# A minibinder for a greasy helix with charged edges

The site on this actinomycete methyltransferase FkbM domain-containing protein posed a problem of mixed chemistry. An N-terminal helix rich in phenylalanine and leucine offered nonpolar surface, but lysines and arginines bordered it. A binder had to cover the hydrocarbon while accommodating those charges.

Target sequence: MFLAKAKMKLAIFFLEAWLRPERPAGMQRFGTYYGGWWIPSVDPDAGPAFCVGAGTDVTFDLELLRLGYRVYTADPTPAAVEHVEGLGSDLTFIPVGVWTSVTELEFAQDDVWEESWMIGETTPSGTSTSTVEKMPVTTVRRLVEDAGETEAAVLKLDIEGAEHRVIEQMLGDGMRPLCLCVEFDDHRVRAVIATTKLLRRAGYRLLQIEGLNHVYVREPAAG

Starting binder sequence: DEEEIEEIREYLYKQYKKMQKWVKDAEDKADDDDDDDDDEKENKKQIKKFKKVLKKAFEKLMKALDDGDEDFFEDVEDLVFDEL

Backbone model:
């Protein structure tokens, strides 16, 4: 309990010291008190928002919808499907996870639905479980294209430890969301630094760190 | 970049003071619980260990910044996450 909190605080301490988020004026925060992101002023007409890894909290997604974005919420888990379908909202829900290829992956879960995680190359907390289910996953490019879009104005990734590999794959196949919101789900400062360096080489600026929630932005191609 | 390193030094000092306060508050909360609880005894032990690691990590970081050694941040990660 104490040690887990202490490691988290030290990780955030080192990330902020090393990465130096810019924290420009004009950012607004959306989402829950403990689970939200600071978003720069991005024109909703610049493109859609894709929110990956909703679980049972789509507050951020709904707030973007209210701002005028076309919002696509993606999560393969039955709990997320049931939650979003029960809302009666105008969110477009896509029951697919995000990974480095189009396939099916085994998701580990205990007897509690909300504690599902992906098994295989990326395992949150590094554990196997007593219950395994196959669920569809796709790449960021395919998710965007299958929705009839060409690029994301906002991409949120909260995918329980797959973020590093998904970001690397996404950049490798040419996708460049204007605003990238990522929750990194580990205390390995080196991995977060490496991913941030990769994003900076691809033209992104790091604007904000709040907890492990990082916000990156790139300039539109026209500048 | 020496200007960037100096800004990191000032930031580290400010955060170190915040962490010391957080540790102090955790110590005060541990004193409010039943001291015979095995979980609270382990919690107090972890607080003491963290205080030592925090001080050592901060001292190493400040020395590395004085020496201009950016690779030290990687060693501090090992210190924190391997020792804790």
């Amino acid at each position: 309990m104490f040690l887990a909190k202490a490691k988290m605080k030290l990780a955030i301490f080192f990330l902020e010291a090393w990465l130096r988020p810019e924290r420009p004026a004009g950012m607004q925060r959306f989402g829950t008190y403990y689970g939200g992101w600071w978003i720069p002023s991005v024109d909703p007409d610049a493109g859609p928002a894709f929110c990956v890894g909703a679980g049972t909290d789509v507050t951020f997604d709904l707030e973007l919808l209210r701002l005028g974005y076309r919002v696509y919420t993606a999560d393969p888990t039955p709990a997320a499907v049931e939650h979003v379908e029960g809302l009666g909202s105008d969110l477009t829900f896509i029951p697919v996870g995000v990974w480095t290829s189009v396939t099916e992956l085994e998701f580990a879960q205990d007897d509690v639905w909300e504690e599902s995680w992906m098994i295989g190359e990326t395992t949150p907390s590094g554990t196997s479980t007593s219950t395994v289910e196959k669920m569809p996953v796709t790449t960021v490019r395919r998710l965007v294209e299958d929705a009839g879009e060409t690029e994301a104005a906002v991409l949120k990734l909260d995918i329980e430890g797959a973020e590093h590999r998904v970001i690397e794959q996404m950049l490798g196949d040419g996708m460049r969301p204007l605003c990238l919101c990522v929750e990194f789900d580990d205390h390995r400062v080196r991995a977060v630094i490496a991913t941030t360096k990769l994003l900076r080489r691809a033209g992104y600026r790091l604007l904000q760190i709040e907890g492990l929630n990082h916000v990156y932005v790139r300039e539109p191609a026209a500048g | 970049d020496e200007e960037e390193i100096e800004e990191i030094r000032e930031y580290l000092y400010k955060q170190y003071k915040k962490m010391q306060k957080w540790v102090k508050d955790a110590e005060d909360k541990a004193d409010d619980d039943d001291d015979d609880d095995d979980d609270e005894k382990e919690n107090k032990k972890q607080i003491k260990k963290f205080k030592k690691v925090l001080k050592k990590a901060f001292e190493k970081l400040m020395k590395a910044l004085d020496d201009g050694d950016e690779d030290f941040f990687e060693d501090v990660e090992d210190l924190v996450f391997d020792e804790l």

The 84-residue binder began with three helices against the site. All structures and outcomes here came from computational prediction, and real binding may differ. Each trial modified the parent, the best design up to that point.

## Trial 1: Glu4Gln + Ile8His

In the binder's first helix, Glu4 grazed target Arg20 and Ile8 rested against it. The variant was predicted to bind far better and became the parent. Gln4 made no steady contact, but His8 kept Arg20 and hydrogen-bonded to the backbone of target Ala17, while binder Tyr16 and Leu65 gained nonpolar contacts. The imidazole plausibly anchored the helix, although neither substitution was tested alone.

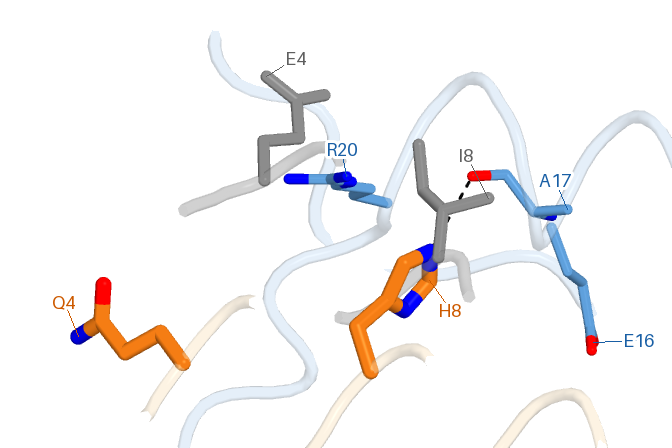
Ile8His and Glu4Gln near target Glu16, Ala17 and Arg20, with the old binder overlaid on the new pose, old side chains gray, new ones orange and target residues blue. Here and below, any dashes link polar atoms that lie close in one sampled model; some don't hold up in repeat predictions, and the text doesn't count them.

## Trial 2: Tyr16Phe + Gln46Glu

Binder Tyr16 lay against target Phe13, and Gln46, in the second helix, against target Leu3. Once both were replaced, the modelled interaction was essentially preserved, and the parent stayed. Both new residues kept the same partners, suggesting that the hydroxyl and the amide mattered little.

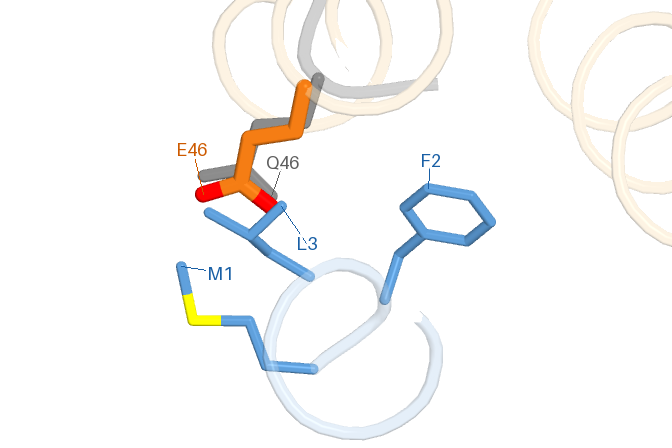
Gln46Glu beside target Met1, Phe2 and Leu3.

## Trial 3: Gln46Glu + Glu74Asp

The substitution beside target Leu3 was now paired with one at binder Glu74, a loop residue that brushed target Arg190. The computed grip remained about as it was, so neither was kept. Glu46 still touched Leu3, and Asp74 formed a salt bridge with Arg190, perhaps too solvent-exposed to repay the cost of shedding water.

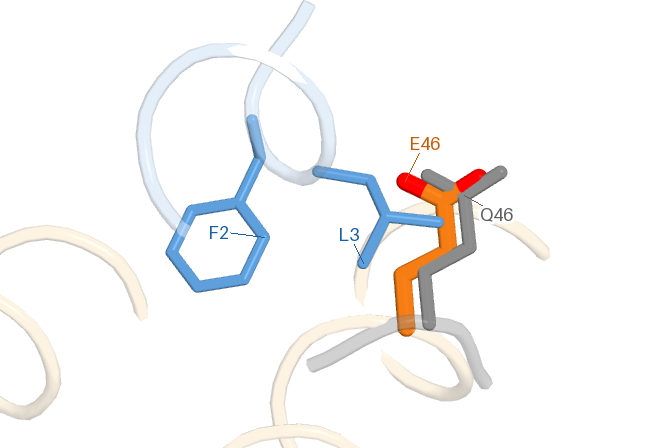
Gln46Glu beside target Phe2 and Leu3.

## Trial 4: Met19Leu + Leu61Lys

Met19, in the first helix, touched target Lys9 and Phe13; Leu61, in the second, covered target Phe13, Phe14 and Ala17. The predicted verdict was greatly reduced binding. Leu19 retained its partners, whereas Lys61 hydrogen-bonded to the Ala17 backbone and left both rings. Putting a charge into this nonpolar patch was the likely fault.

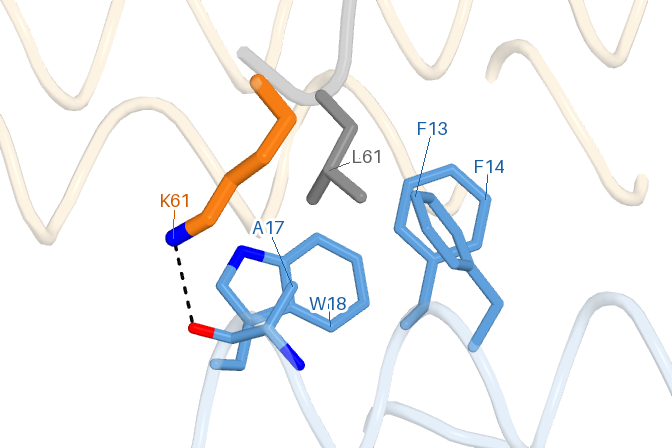
Leu61Lys near target Phe13, Phe14, Ala17 and Trp18.

## Trial 5: His8Phe + Phe73Met

His8 held the backbone of target Ala17, and the binder's loop residue Phe73 touched target Phe14, Trp18, Arg190 and Ile193. These substitutions produced much weaker binding in the model. Met73 kept only Phe14 and Trp18. Phe8 still lay against Ala17 and Arg20 but could not hydrogen-bond, hinting that a ring alone was insufficient.

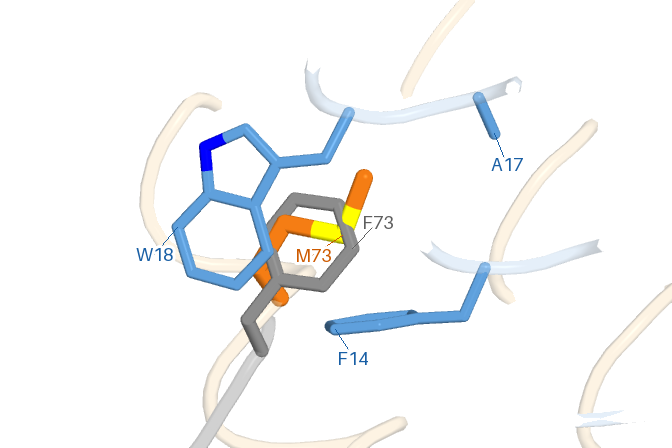
Phe73Met near target Phe14, Ala17 and Trp18, with the old binder overlaid on the new pose.

## Trial 6: His8Ile + Asn43Arg + Glu74Met

Besides the hydrogen-bonding His8, this trial altered Asn43 and Glu74, which skimmed target Phe2 and Arg190, respectively. The design ended up a far weaker predicted binder. Arg43 remained peripheral and Met74 reached target Arg190 and Ile193, but Ile8 lost Ala17. As in the previous trial, binder Leu65 also left target Ala17 and Trp18, consistent with histidine positioning that region.

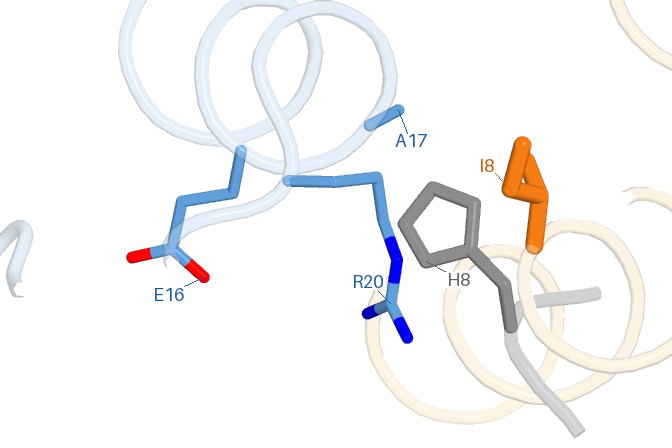
His8Ile near target Glu16, Ala17 and Arg20.

## Trial 7: Leu12Phe + Glu70Tyr

Leu12, in the first helix, contacted target Phe13 and Ala17, while Glu70, in the loop, touched target Trp18 and paired with Lys197. This variant was expected to bind worse. Phe12 traded Phe13 for Trp18, Tyr70 kept its neighbors without the salt bridge, and binder Tyr11 lost its hydrogen bond to target Glu16. Either the added bulk or the missing charge could have been responsible.

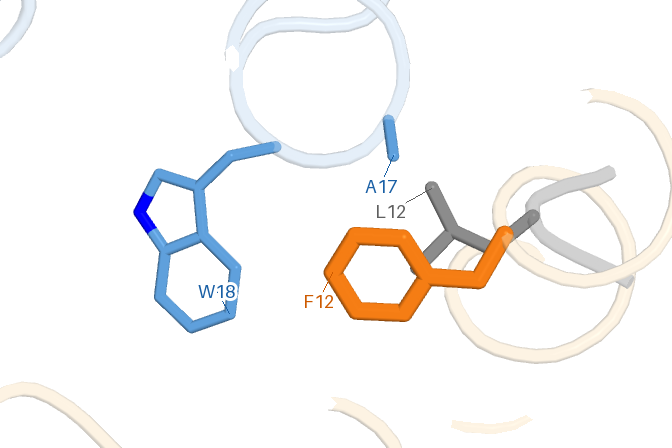
Leu12Phe near target Ala17 and Trp18, with the old binder overlaid on the new pose.

## Trial 8: Ala26Glu + Phe72Val + Phe73Gly

Ala26, in the first helix, touched target Phe2. In the loop, Phe72 had no steady partner, while Phe73 met target Phe14, Trp18, Arg190 and Ile193. With these substitutions the predicted interaction was strengthened, and all were carried forward. Glu26 kept Phe2 and added a salt bridge to target Lys5. Gly73 made only glancing contact, but Val72 now reached Trp18. Smaller residues may have let the loop settle more comfortably, though its contribution was not separated from that of Glu26.

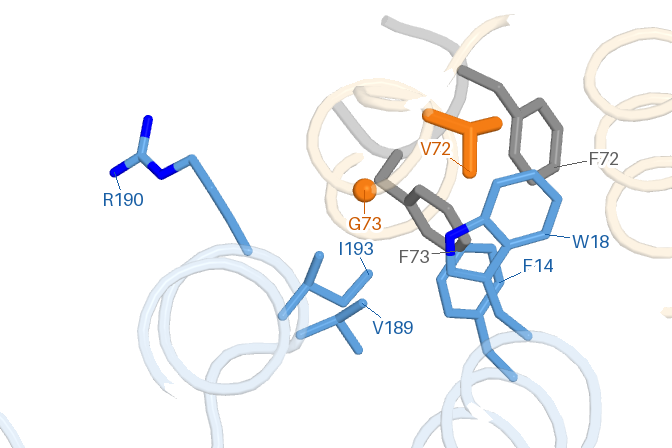
Phe73Gly and Phe72Val near target Phe14, Trp18, Val189, Arg190 and Ile193.

## Trial 9: Gln4Phe + Gln15Glu + Val80Ala

Gln4 grazed target Arg20, and Gln15 lay along target Phe13, Glu16 and Ala17. Val80, in the third helix, touched target Lys7 and Leu10. The modelled grip was loosened. Phe4 found no new partner, Glu15 brought negative charge close to Glu16, and Ala80 hardly reached the surface. Repulsion and lost packing were both plausible causes.

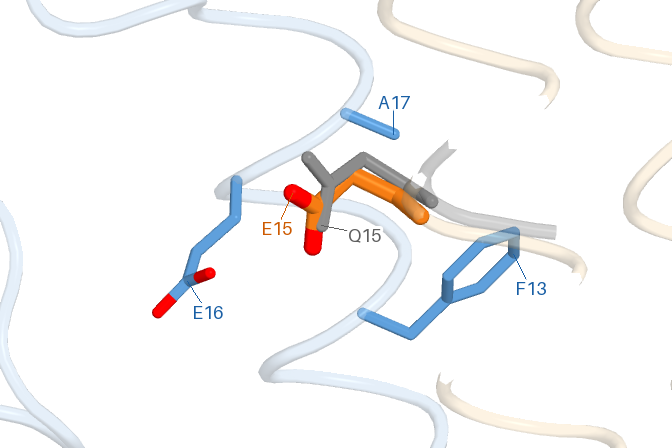
Gln15Glu near target Phe13, Glu16 and Ala17.

## Trial 10: Met19Leu + Leu65Ile + Asp69Ala

Met19 rested on target Lys9 and Phe13, while Leu65 and the loop residue Asp69 only brushed target Trp18. The computed verdict was improved binding, making this the parent. The new residues' own contacts were unchanged and did not explain the gain. Elsewhere, binder Asp71 paired with target Arg190 and Val72 reached Ile193, though the Glu26 salt bridge disappeared. Tolerance of Leu19 here further implicated Lys61 in trial 4.

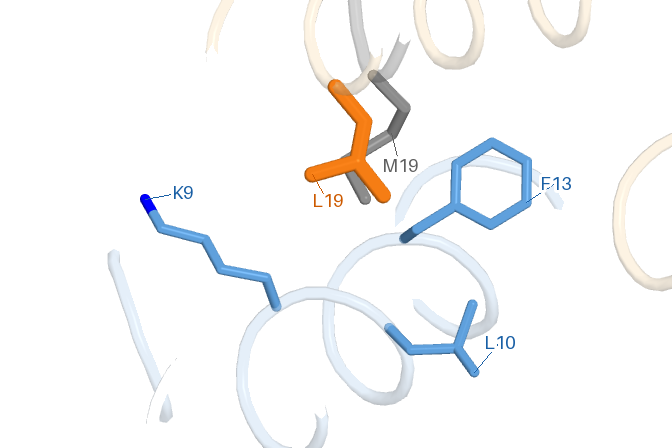
Met19Leu near target Lys9, Leu10 and Phe13.

## Trial 11: His8Ile + Lys60Leu

His8 bonded to the target's Ala17 backbone and touched Trp18 and Arg20; Lys60, in the second helix, had no steady contact. The pair produced weaker predicted binding. Leu60 scarcely reached target Phe14, Ile8 only skimmed Arg20, and binder Tyr11 lost its hydrogen bond to target Arg23. Histidine again appeared to support its neighbors.

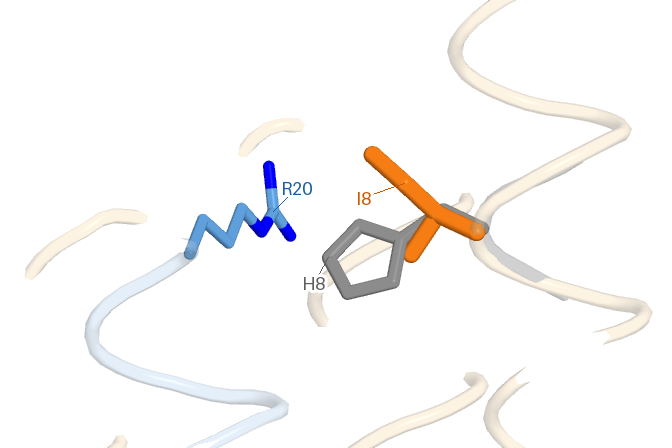
His8Ile beside target Arg20, with the old binder overlaid on the new pose.

## Trial 12: Tyr11Phe + Glu26Ala + Ala69Asp

Tyr11, in the first helix, hydrogen-bonded to target Glu16 and Arg23. Glu26 touched target Phe2, and Ala69 grazed Trp18. The result was a much weaker binder by prediction. Ala26 and Asp69 kept those contacts, and Phe11 still packed against target Glu16, Ala17 and Arg20, but both hydrogen bonds were gone. The missing hydroxyl was a likely cause, although binder Asp71 also lost its salt bridge.

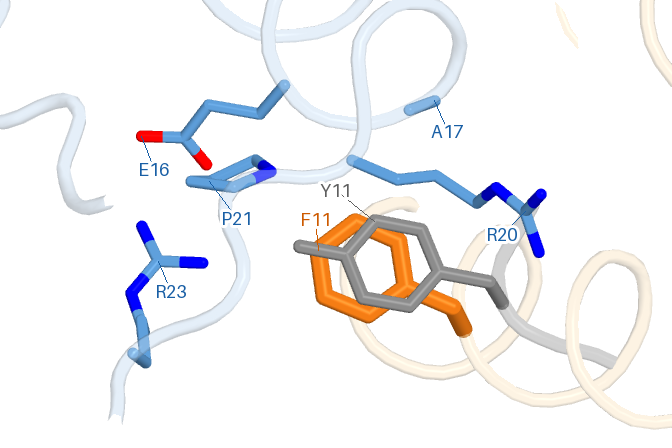
Tyr11Phe near target Glu16, Ala17, Arg20, Pro21 and Arg23.

## Trial 13: Gln15Lys + Glu26Ala + Val72Phe

Gln15 spanned target Phe13, Glu16 and Ala17, Glu26 touched Phe2, and Val72 bridged Trp18 and Ile193. The model had this variant binding worse. Ala26 retained Phe2, Phe72 lost Ile193, and Lys15 formed a salt bridge with Glu16 but left Ala17. Both charges tried at position 15 had now accompanied losses, suggesting that neutral glutamine suited this partly nonpolar spot.

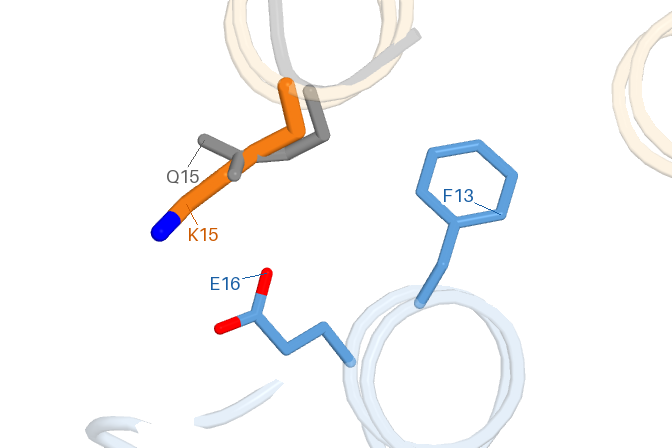
Gln15Lys near target Phe13 and Glu16, with the old binder overlaid on the new pose.

## Trial 14: Leu19Val + Ala57Glu + Glu74Arg

Leu19 contacted target Lys9 and Phe13, Ala57 in the second helix faced Phe14, and Glu74 lay against Arg190. Once they were substituted, the predicted interaction was severely undermined. The shorter Val19 lost Lys9, Glu57 set a carboxylate against Phe14, and Arg74 nearly left Arg190, which also lost binder Asp71. Poorer packing and misplaced charge may both have contributed.

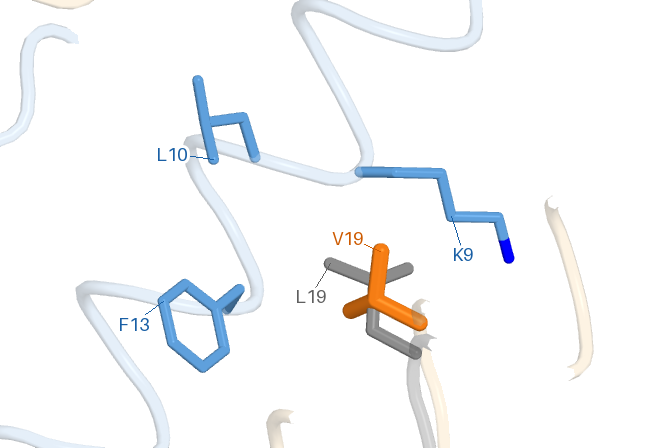
Leu19Val near target Lys9, Leu10 and Phe13.

## Trial 15: Ile47Leu + Gly73Arg + Leu79Phe

Ile47, in the second helix, touched target Phe2. Gly73 skimmed target Arg190, and Leu79, in the third helix, brushed Leu10 and Phe14. The computed grip was greatly loosened. Leu47 kept Phe2 and Phe79 had no steady partner. Arg73 reached target Phe14, Trp18 and Ile193 but approached Lys197, so bulk and like-charge repulsion probably outweighed the extra contact.

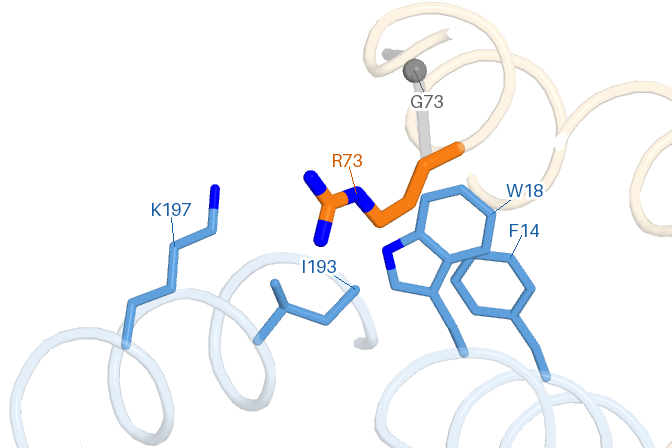
Gly73Arg near target Phe14, Trp18, Ile193 and Lys197.

## Trial 16: Ile47Tyr + Glu77Tyr + Val80Asp

Ile47 sat against target Phe2. In the third helix, Glu77 hydrogen-bonded to the backbone of target Val189 and Arg190, and Val80 covered Leu10, Ala11 and Phe14. The predicted verdict was reduced binding. Tyr47 kept Phe2, Tyr77 replaced the hydrogen bonds with simple packing, and Asp80 lost steady contact. A carboxylate seemed well suited to the backbone amides at the start of a target helix, but poorly suited to the nonpolar patch.

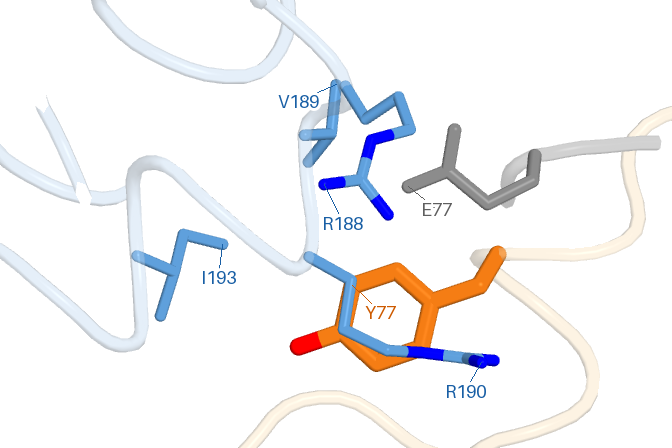
Glu77Tyr near target Arg188, Val189, Arg190 and Ile193.

## What the target asked of a binder

The best design came from trial 10 and was predicted to bind far better than the start, with a confidently modelled interface. It carried Glu4Gln + Ile8His + Met19Leu + Ala26Glu + Leu65Ile + Asp69Ala + Phe72Val + Phe73Gly.

Final binder sequence: DEEQIEEHREYLYKQYKKLQKWVKDEEDKADDDDDDDDDEKENKKQIKKFKKVLKKAFEKLMKAIDDGAEDVGEDVEDLVFDEL

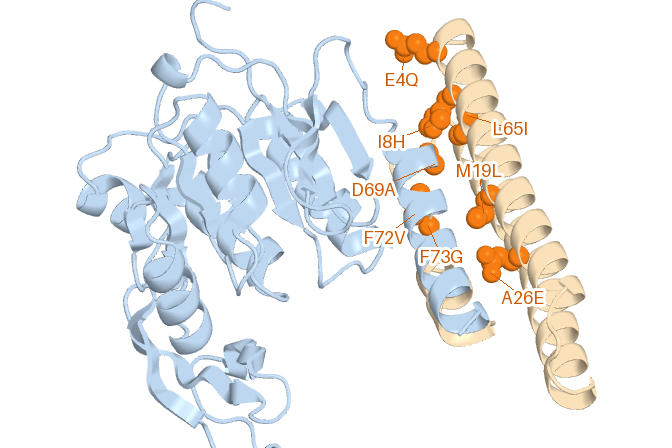
The final complex, with the target pale blue, the binder pale orange and side chains differing from the start as orange spheres.

Because substitutions came in groups, individual preferences remained inferences. The predictions favored nonpolar cover for target Phe2, Leu10, Phe13 and Phe14, supplied by binder Leu12, Leu19, Trp22, Ile47, Phe50, Ala57, Leu61 and Val80. At the edges they favored specific polar partners: His8 for the target's Ala17 backbone, Tyr11 for Glu16 and Arg23, Glu77 for the Val189 and Arg190 backbone, and Asp71 for the Arg190 side chain. Neutral Gln15 and a compact Val72 and Gly73 loop completed the preferred pattern.

The predictions disfavored charges at binder positions 15, 57, 61 and 80, arginine in the loop facing target Arg190 and Lys197, and nonpolar replacements for His8, Tyr11 or Glu77 that gave up their hydrogen bonds. An added salt bridge or a larger side chain did not by itself ensure better predicted binding.